An asparagine at the end of a helix, next to a patch of aromatic side chains, marks this site on a tetratricopeptide repeat protein from Bacteroidota. The binder was a nanobody. Computation, rather than measurement, supplied every structure and every verdict on binding.

Target: MKPFVFFFFLVIPLATFSQETRYEKAMKEQLLALDTTSSNEGLTKIAMAFERITRADTSQWLPAYYAAYVNVMVSFNENDPVRKDAILDKAEEMLNVAKSRKPNESENCVVEAFLYLGRIQAYPMERGMEYSLRANAELDRAISLNPDNPRAYYLKGTTIYYTPEQFGGGKDNAMPYLLKAKEKFSQFSSPSAFWPSWGKEHLESILKGGQ

Starting nanobody: QVQLQESGGGLVQAGGSLRLSCAASERTDRIQAMGWFRQGPGKEREFAAAIKWESGSTYYADSVKGRFTISRDNDKNTVYLQMNSLKPDDTAVYYCAALEVPFARDYANEELYSYWGQGTQVTVSS

Predicted starting complex, target first:
Amino acid sequence: MKPFVFFFFLVIPLATFSQETRYEKAMKEQLLALDTTSSNEGLTKIAMAFERITRADTSQWLPAYYAAYVNVMVSFNENDPVRKDAILDKAEEMLNVAKSRKPNESENCVVEAFLYLGRIQAYPMERGMEYSLRANAELDRAISLNPDNPRAYYLKGTTIYYTPEQFGGGKDNAMPYLLKAKEKFSQFSSPSAFWPSWGKEHLESILKGGQ
Amino acid sequence: QVQLQESGGGLVQAGGSLRLSCAASERTDRIQAMGWFRQGPGKEREFAAAIKWESGSTYYADSVKGRFTISRDNDKNTVYLQMNSLKPDDTAVYYCAALEVPFARDYANEELYSYWGQGTQVTVSS
């Protein structure tokens, strides 16, 4: 009587061999660089890297979101209004990609409002009223889409905080929005990897200075 | 209109210390950062140090890291530069500057600074 050797074919689920994708590696690298980079040259390289990720993975909206966001940051470090507008045109291009890949996303509305603040900074006397209305409309839409988005309240509050008191701004007028943002930041749970986290540290510094 | 006035410059021997002060006029609540720049003989003006007004976060040029300390007194609208272990290469006119651009973070970029003091001379003899 010969024993029959039964070969069990062990199928290991792909979940047990999870590896970091090229997308995940690239996003982690650039988000880490963003946290530690202040120079416009460095920020411009980071924005270009996010743009490359956007082209490499057409299923992802976050690389386009960050390319837009970082270009808006670059614009605030640029003094020449013509160059500032050119940078914001790039930000708008990348934001339109993010909006196309993730429609009705509250975070994209916030970056659009941030972009409008950059447009105001380039020509404040010419653009202040119109672009302030557009920014406020986008932030109201951001809240309508997600009432728990802390960045929408944060950006409303910081915009008022940096507005002169004679135009309805200043610390006292900003405080209700800043305190709402603090509440929403404390409750916020990221819905996915690489979700935006900016604004909290800046908010905390404003509230600490306000004591 | 913010006006800036430096003080505390002078002559010091190598290895010595000086403390510079920069007083800002009214309306410092719009100031995002204050910085110190310096221009040595025959050189371009260069970044030395900056401080964010709200958070107190500090930034230094590599050439002064560990030797210079920037600080602020919010109640007096004043920024300070404590300069220790001074070298002859630290000889320069030191300029205080204020940045009002919200959301800017390239504090070494002198083009972002809207207001400038007249400067104070620091001379370090060997």

Numbering runs sequentially along each chain rather than by an antibody scheme. Swaps were always in the binder, and the residues they touched were the target's, including that asparagine, Asn77.

## Design 1: E54D+N109S

Glu54 in the binder's CDR2 grazed the target's Tyr161, Ser205 and Ile206, while Asn109 in CDR3 brushed Asn77. Modelling suggested that E54D+N109S hindered recognition relative to the starting design.

Asp54 packed against Glu201, His202 and Ser205, and Ser109 had no steady contact. Bringing two acids together may have been unfavorable, though either swap could have been responsible.

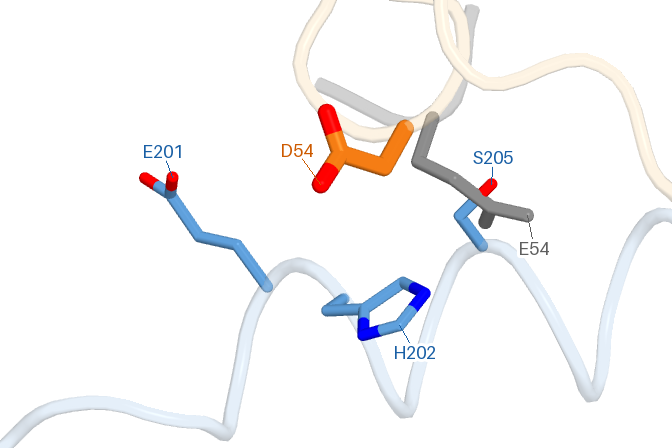
E54D near the target's Glu201, His202 and Ser205, with the old binder overlaid on the new pose (old side chain gray, new orange, target residues blue). The close-ups each come from a single predicted structure, whose polar contacts are dashed; the text counts only contacts that most of the models share.

## Design 2: S55G+F103G

The binder's Ser55 grazed Ser205, and Phe103 in CDR3 rested against Phe76, Phe114 and Leu155. The prediction for S55G+F103G was impaired binding.

Gly55 still grazed Ser205, but Gly103 only brushed Phe76. Despite new backbone hydrogen bonds elsewhere, the binder's Gln32 and Pro102 lost their hold on Tyr162. Removing a ring from a hydrophobic patch was the likeliest cost.

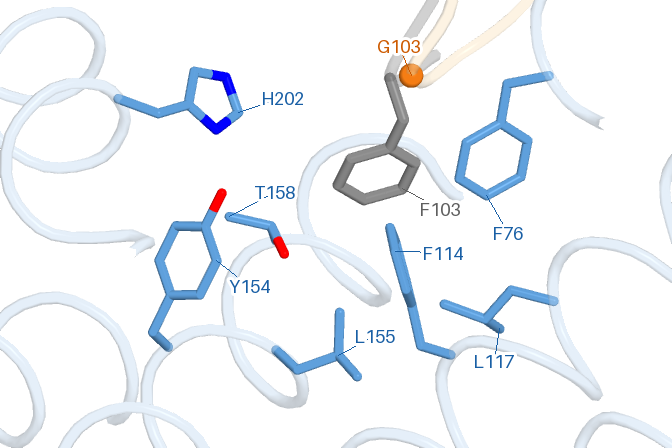
F103G among the target's Phe76, Phe114 and Leu155.

## Design 3: E54P+L112F

Still in the starting binder, Glu54 lay lightly against Ser205 and its neighbors, and Leu112 in CDR3 packed on Asn77. The computed interface for E54P+L112F was likely far worse.

No reliable pose emerged, so contacts could not explain the result. Proline may have distorted CDR2, or phenylalanine may have fitted poorly beside Asn77.

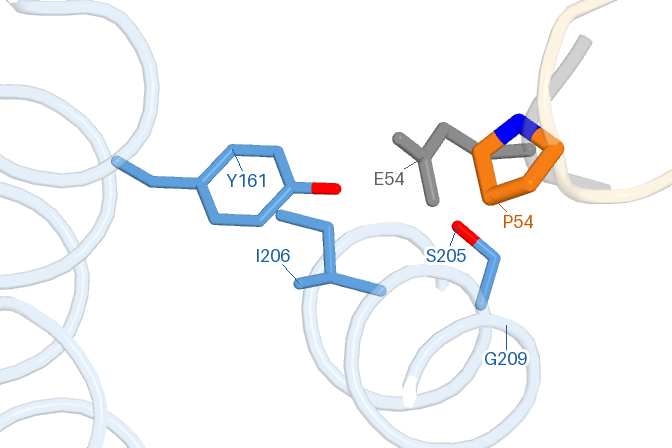
E54P overlaid on the earlier design's pose, near the target's Tyr161, Ser205 and Ile206.

## Design 4: D106N+N109D

Asp106 in the binder's CDR3 packed on Ser39 and Asn77, hydrogen-bonded to the backbone of Asn40, and used its own backbone to bond with Asn77. Asn109 touched Asn77 lightly. The D106N+N109D variant was predicted to lose much of its affinity.

Its placement was uncertain. Aspartate accepts hydrogen bonds well from backbone NH groups, and moving the charge to position 109 may have forfeited that advantage.

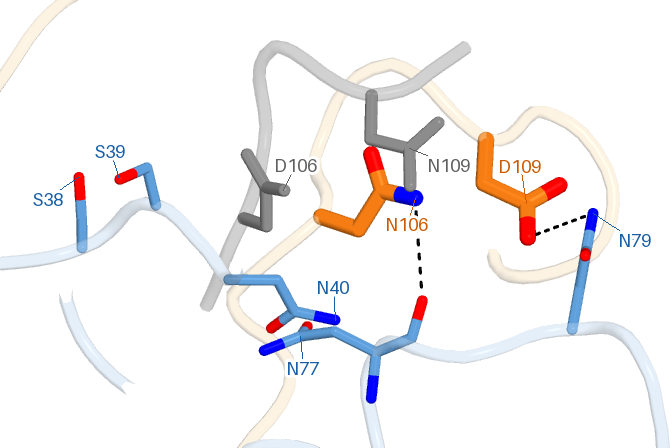
D106N+N109D near the target's Ser39, Asn40 and Asn77.

## Design 5: V101I+F103W

The binder's Val101 skimmed Phe76 and Gln121, while Phe103 lay on Phe76, Phe114 and Leu155. With V101I+F103W, the binder was expected to bind more tightly, and it became the best design so far.

Trp103 kept the old contacts and added Leu117, Tyr162 and His202. Ile101 remained peripheral, and the backbone of the binder's Glu111 gained a hydrogen bond to Asn79. The larger indole probably filled the hydrophobic patch more completely, although the swaps were not tested separately.

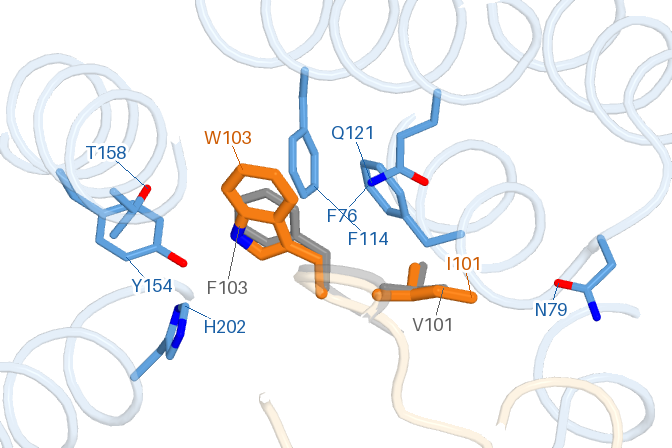
V101I+F103W near the target's Phe76, Phe114, Gln121 and His202.

## Design 6: P102L+L112A

In the new best design, Pro102 packed on the target's Tyr162 and Leu112 on Asn77. Once P102L+L112A was made, predicted binding was far poorer.

The model could not place this binder with confidence. Loss of proline's rigidity or of leucine's bulk might have unsettled CDR3.

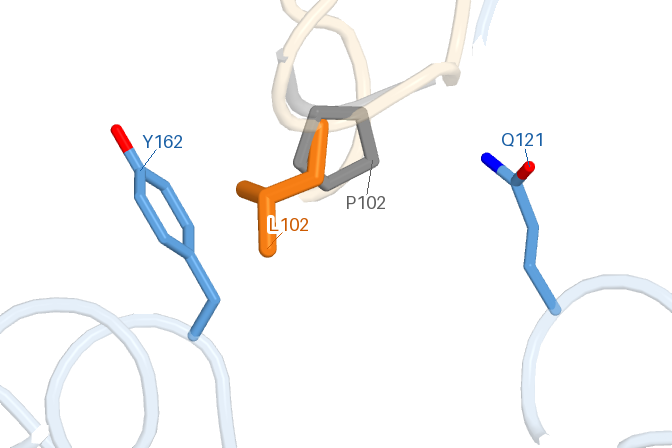
P102L beside the target's Gln121 and Tyr162.

## Design 7: K52P+D106N

Lys52 in the binder's CDR2 had no steady target contact, whereas Asp106 bridged Ser39, Asn40 and Asn77. The model suggested that K52P+D106N greatly hindered recognition.

Asn106 held on to Asn77 but lost Ser39 and Asn40, consistent with a need for the carboxylate. Pro52 made no steady contact either, but could have altered its loop's shape.

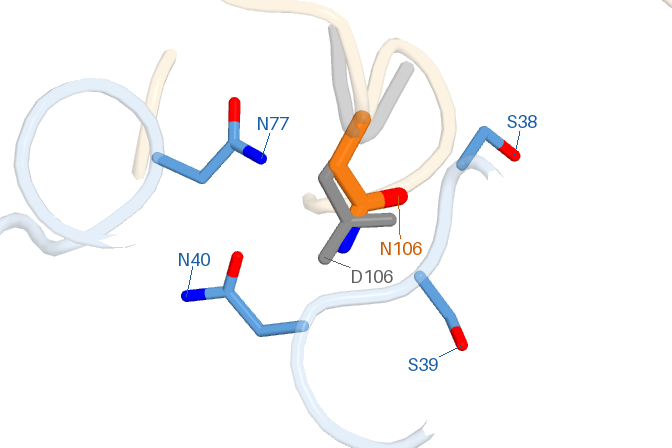
D106N beside the target's Ser39, Asn40 and Asn77.

## Design 8: P102I+W103F

The binder's Pro102 leaned on Tyr162, and Trp103 spanned the hydrophobic patch. For P102I+W103F, the calculation returned impaired binding.

Ile102 preserved the Tyr162 contact, but Phe103 no longer reached Leu117, Tyr162 or His202. This shrinking footprint supported the inference that the larger ring mattered.

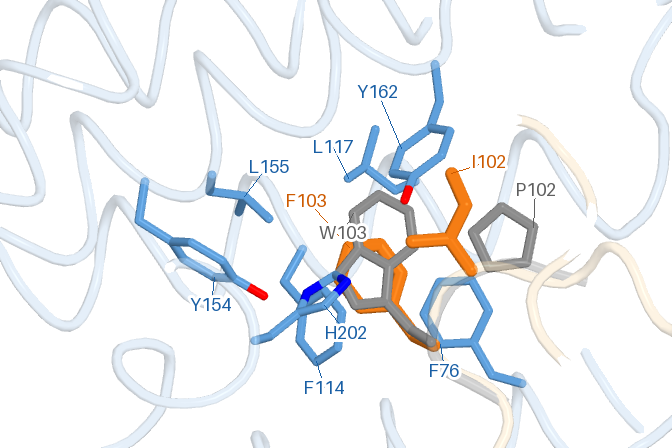
P102I+W103F near the target's Phe76, Leu117, Tyr162 and His202.

## Design 9: P102I+E111G

Pro102 again started against the target's Tyr162, and Glu111 in CDR3 bonded to Asn79 through its backbone. The computed interface for P102I+E111G was likely better than that of design 5, making this the best design so far.

Ile102 packed on Tyr162, while Gly111 only grazed Asn79. The binder's Ile101 settled onto Phe76 and its Asn109 bonded to the Asn77 backbone, although Tyr162 lost its hydrogen bond with Gln32 and its contact with Trp103. Glycine may have let the loop reseat. The gain also suggested that P102I had not been the main problem in design 8.

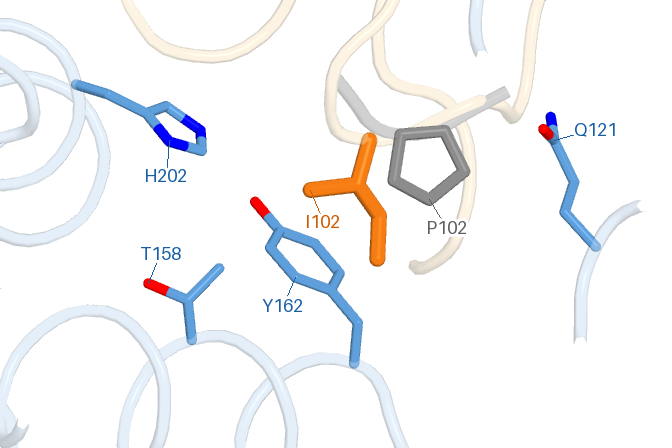
P102I near the target's Gln121, Thr158 and Tyr162.

## Design 10: E54L+S57N

The binder's Glu54 now packed on Gly209, while Ser57, also in CDR2, had no steady contact. The E54L+S57N variant was predicted to gain affinity and replaced design 9 as the best design so far.

Leu54 covered Ser205, Ile206 and Gly209, while Asn57 found no regular partner. The binder's Asp106 also gained a backbone-to-backbone hydrogen bond with Ser38. Leucine plausibly suited this largely nonpolar helix face better than an acid or a rigid proline, though Asn57 may have helped indirectly.

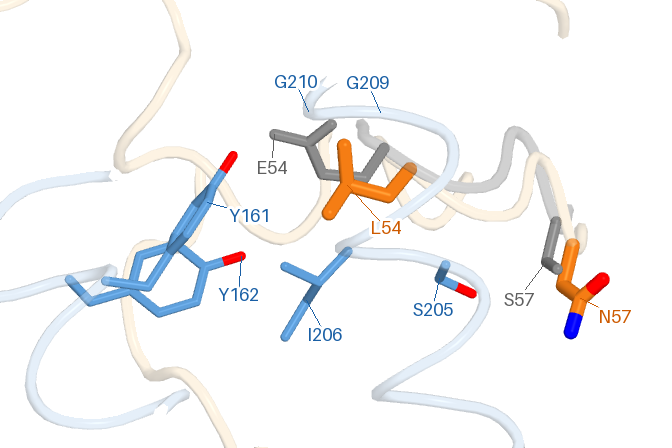
E54L+S57N near the target's Ser205, Ile206 and Gly209.

## Design 11: R105K+D106N

Arg105 in the binder's CDR3 hydrogen-bonded to the backbones of Leu34 and Thr37, packed on Ser38, Leu43 and Met73, and bonded to Asn77 through its own backbone. Asp106 held Ser38 through Asn40, as well as Asn77. With R105K+D106N, the binder was expected to bind far less tightly.

Lys105 lost Leu34 and Leu43, and Asn106 retained only Asn77. Lysine preserved the charge but probably could not replace arginine's broad guanidinium group, which can bond to several carbonyls at once.

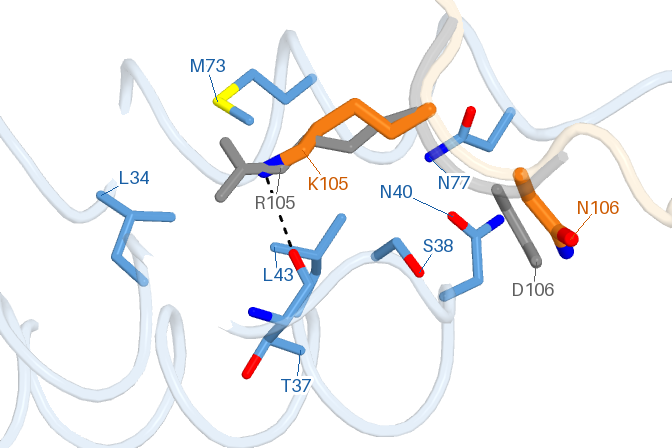
R105K+D106N near the target's Leu34, Thr37, Asn40 and Asn77.

## Design 12: I102L+L112R

The binder's Ile102 rested on Tyr162, and Leu112 on Asn77. After I102L+L112R, modelled binding was far poorer.

Leu102 still touched Tyr162, but the binder's Gln32 no longer did. Arg112 packed on Asn77 and Asn79 and hydrogen-bonded to Asn79 and the Phe76 backbone, yet came close to the target's Lys84. Repulsion between these positive charges may have outweighed the added bonds.

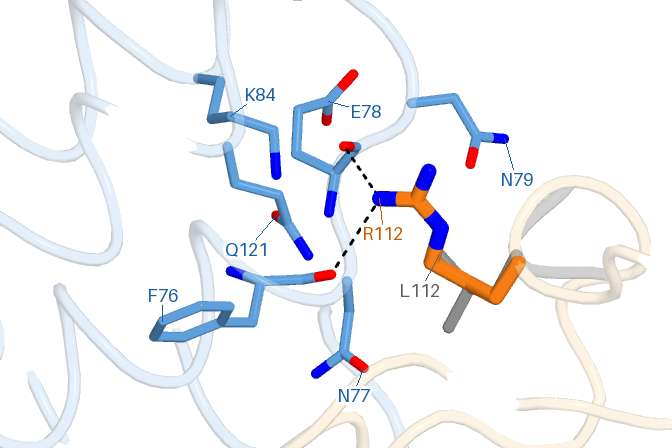
L112R near the target's Phe76, Asn77, Asn79 and Lys84.

## Design 13: R105K+L112Y

Arg105 reached the target backbone at Leu34 and Thr37, and Leu112 lay against Asn77. The model suggested that R105K+L112Y severely hindered recognition.

With no dependable pose, the cause remained open. Both lysine at 105 and an aromatic ring at 112 had appeared in earlier designs that fared poorly.

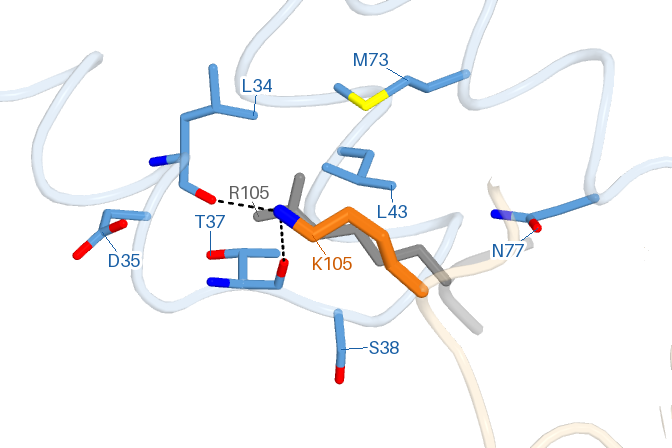
R105K near the target's Leu34, Thr37, Leu43 and Met73.

## Design 14: I102G+D106H

The binder's Ile102 packed on Tyr162, and Asp106 engaged Ser38 through Asn40 plus Asn77. The prediction for I102G+D106H was greatly impaired binding.

Gly102 exchanged packing for a backbone hydrogen bond to Tyr162. Like asparagine, His106 kept only Asn77, again pointing to the carboxylate. Other contacts shifted: the binder's Ile101 reached Tyr161 and Tyr162, while Trp103 lost a hydrogen bond it had formed with Tyr154.

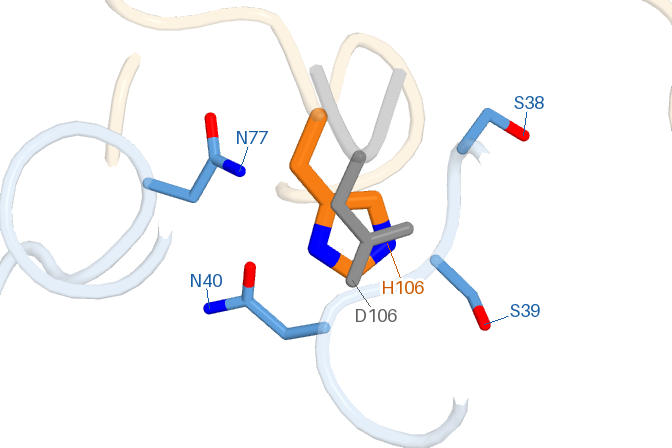
D106H beside the target's Ser38, Ser39, Asn40 and Asn77.

## Design 15: A104L+G111V

The binder's Ala104 grazed Phe76 and Asn77, and Gly111 grazed Asn79. The computed interface for A104L+G111V was likely far worse than that of the best design so far.

No convincing pose was found. Larger side chains may have crowded CDR3, or valine may have restricted a backbone shape that glycine allowed.

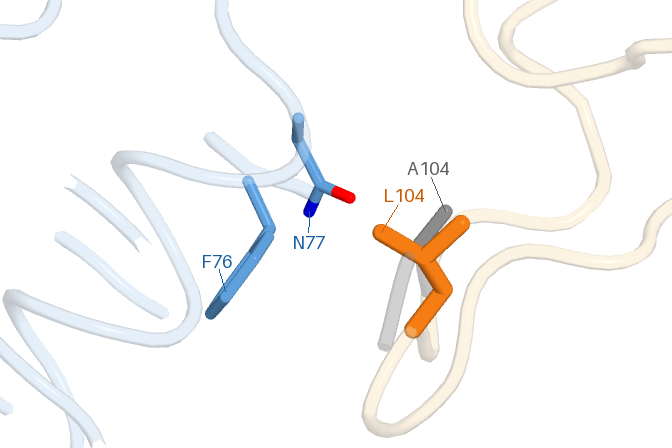
A104L beside the target's Phe76 and Asn77.

## What the target wants

Design 10 was the best overall, carrying E54L+S57N+V101I+P102I+F103W+E111G. It was predicted to bind far better than the starting nanobody, with a confidently modelled interface.

Final nanobody: QVQLQESGGGLVQAGGSLRLSCAASERTDRIQAMGWFRQGPGKEREFAAAIKWLSGNTYYADSVKGRFTISRDNDKNTVYLQMNSLKPDDTAVYYCAALEIIWARDYANEGLYSYWGQGTQVTVSS

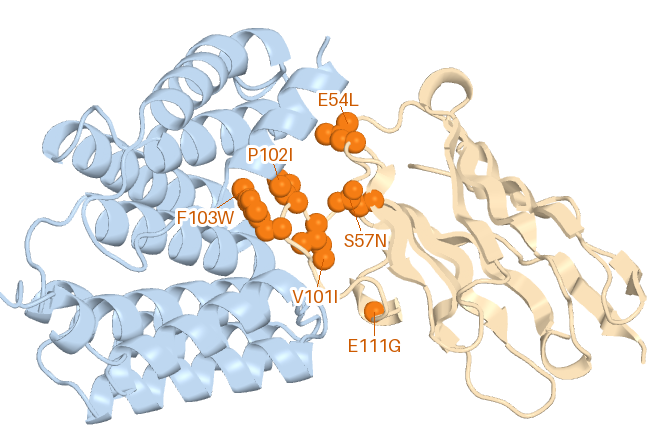
The final complex, with the target pale blue, the binder pale orange and side chains that differ from the start as orange spheres.

The predictions favored an interface carried by the binder's CDR3. Position 103 called for a large aromatic, preferably tryptophan, to cover the target's Phe76, Phe114, Leu117 and Leu155 and bond to Tyr154. Arginine at 105 and aspartate at 106 suited the target backbone from Leu34 to Asn40, while their own backbones engaged Asn77.

Around this core, the models favored isoleucine at binder positions 101 and 102 against the target's Phe76 and Tyr162, leucine at 54 against Ile206, asparagine at 109 and leucine at 112 against Asn77, and glycine at 111.

They argued against shrinking the binder's residue 103, substituting lysine at 105, removing the charge at 106, replacing Leu112, introducing proline at 52 or 54, or enlarging 104 and 111 together. Because swaps always came in pairs, each preference remained an inference, firmest where a pattern recurred, as at 103 and 106.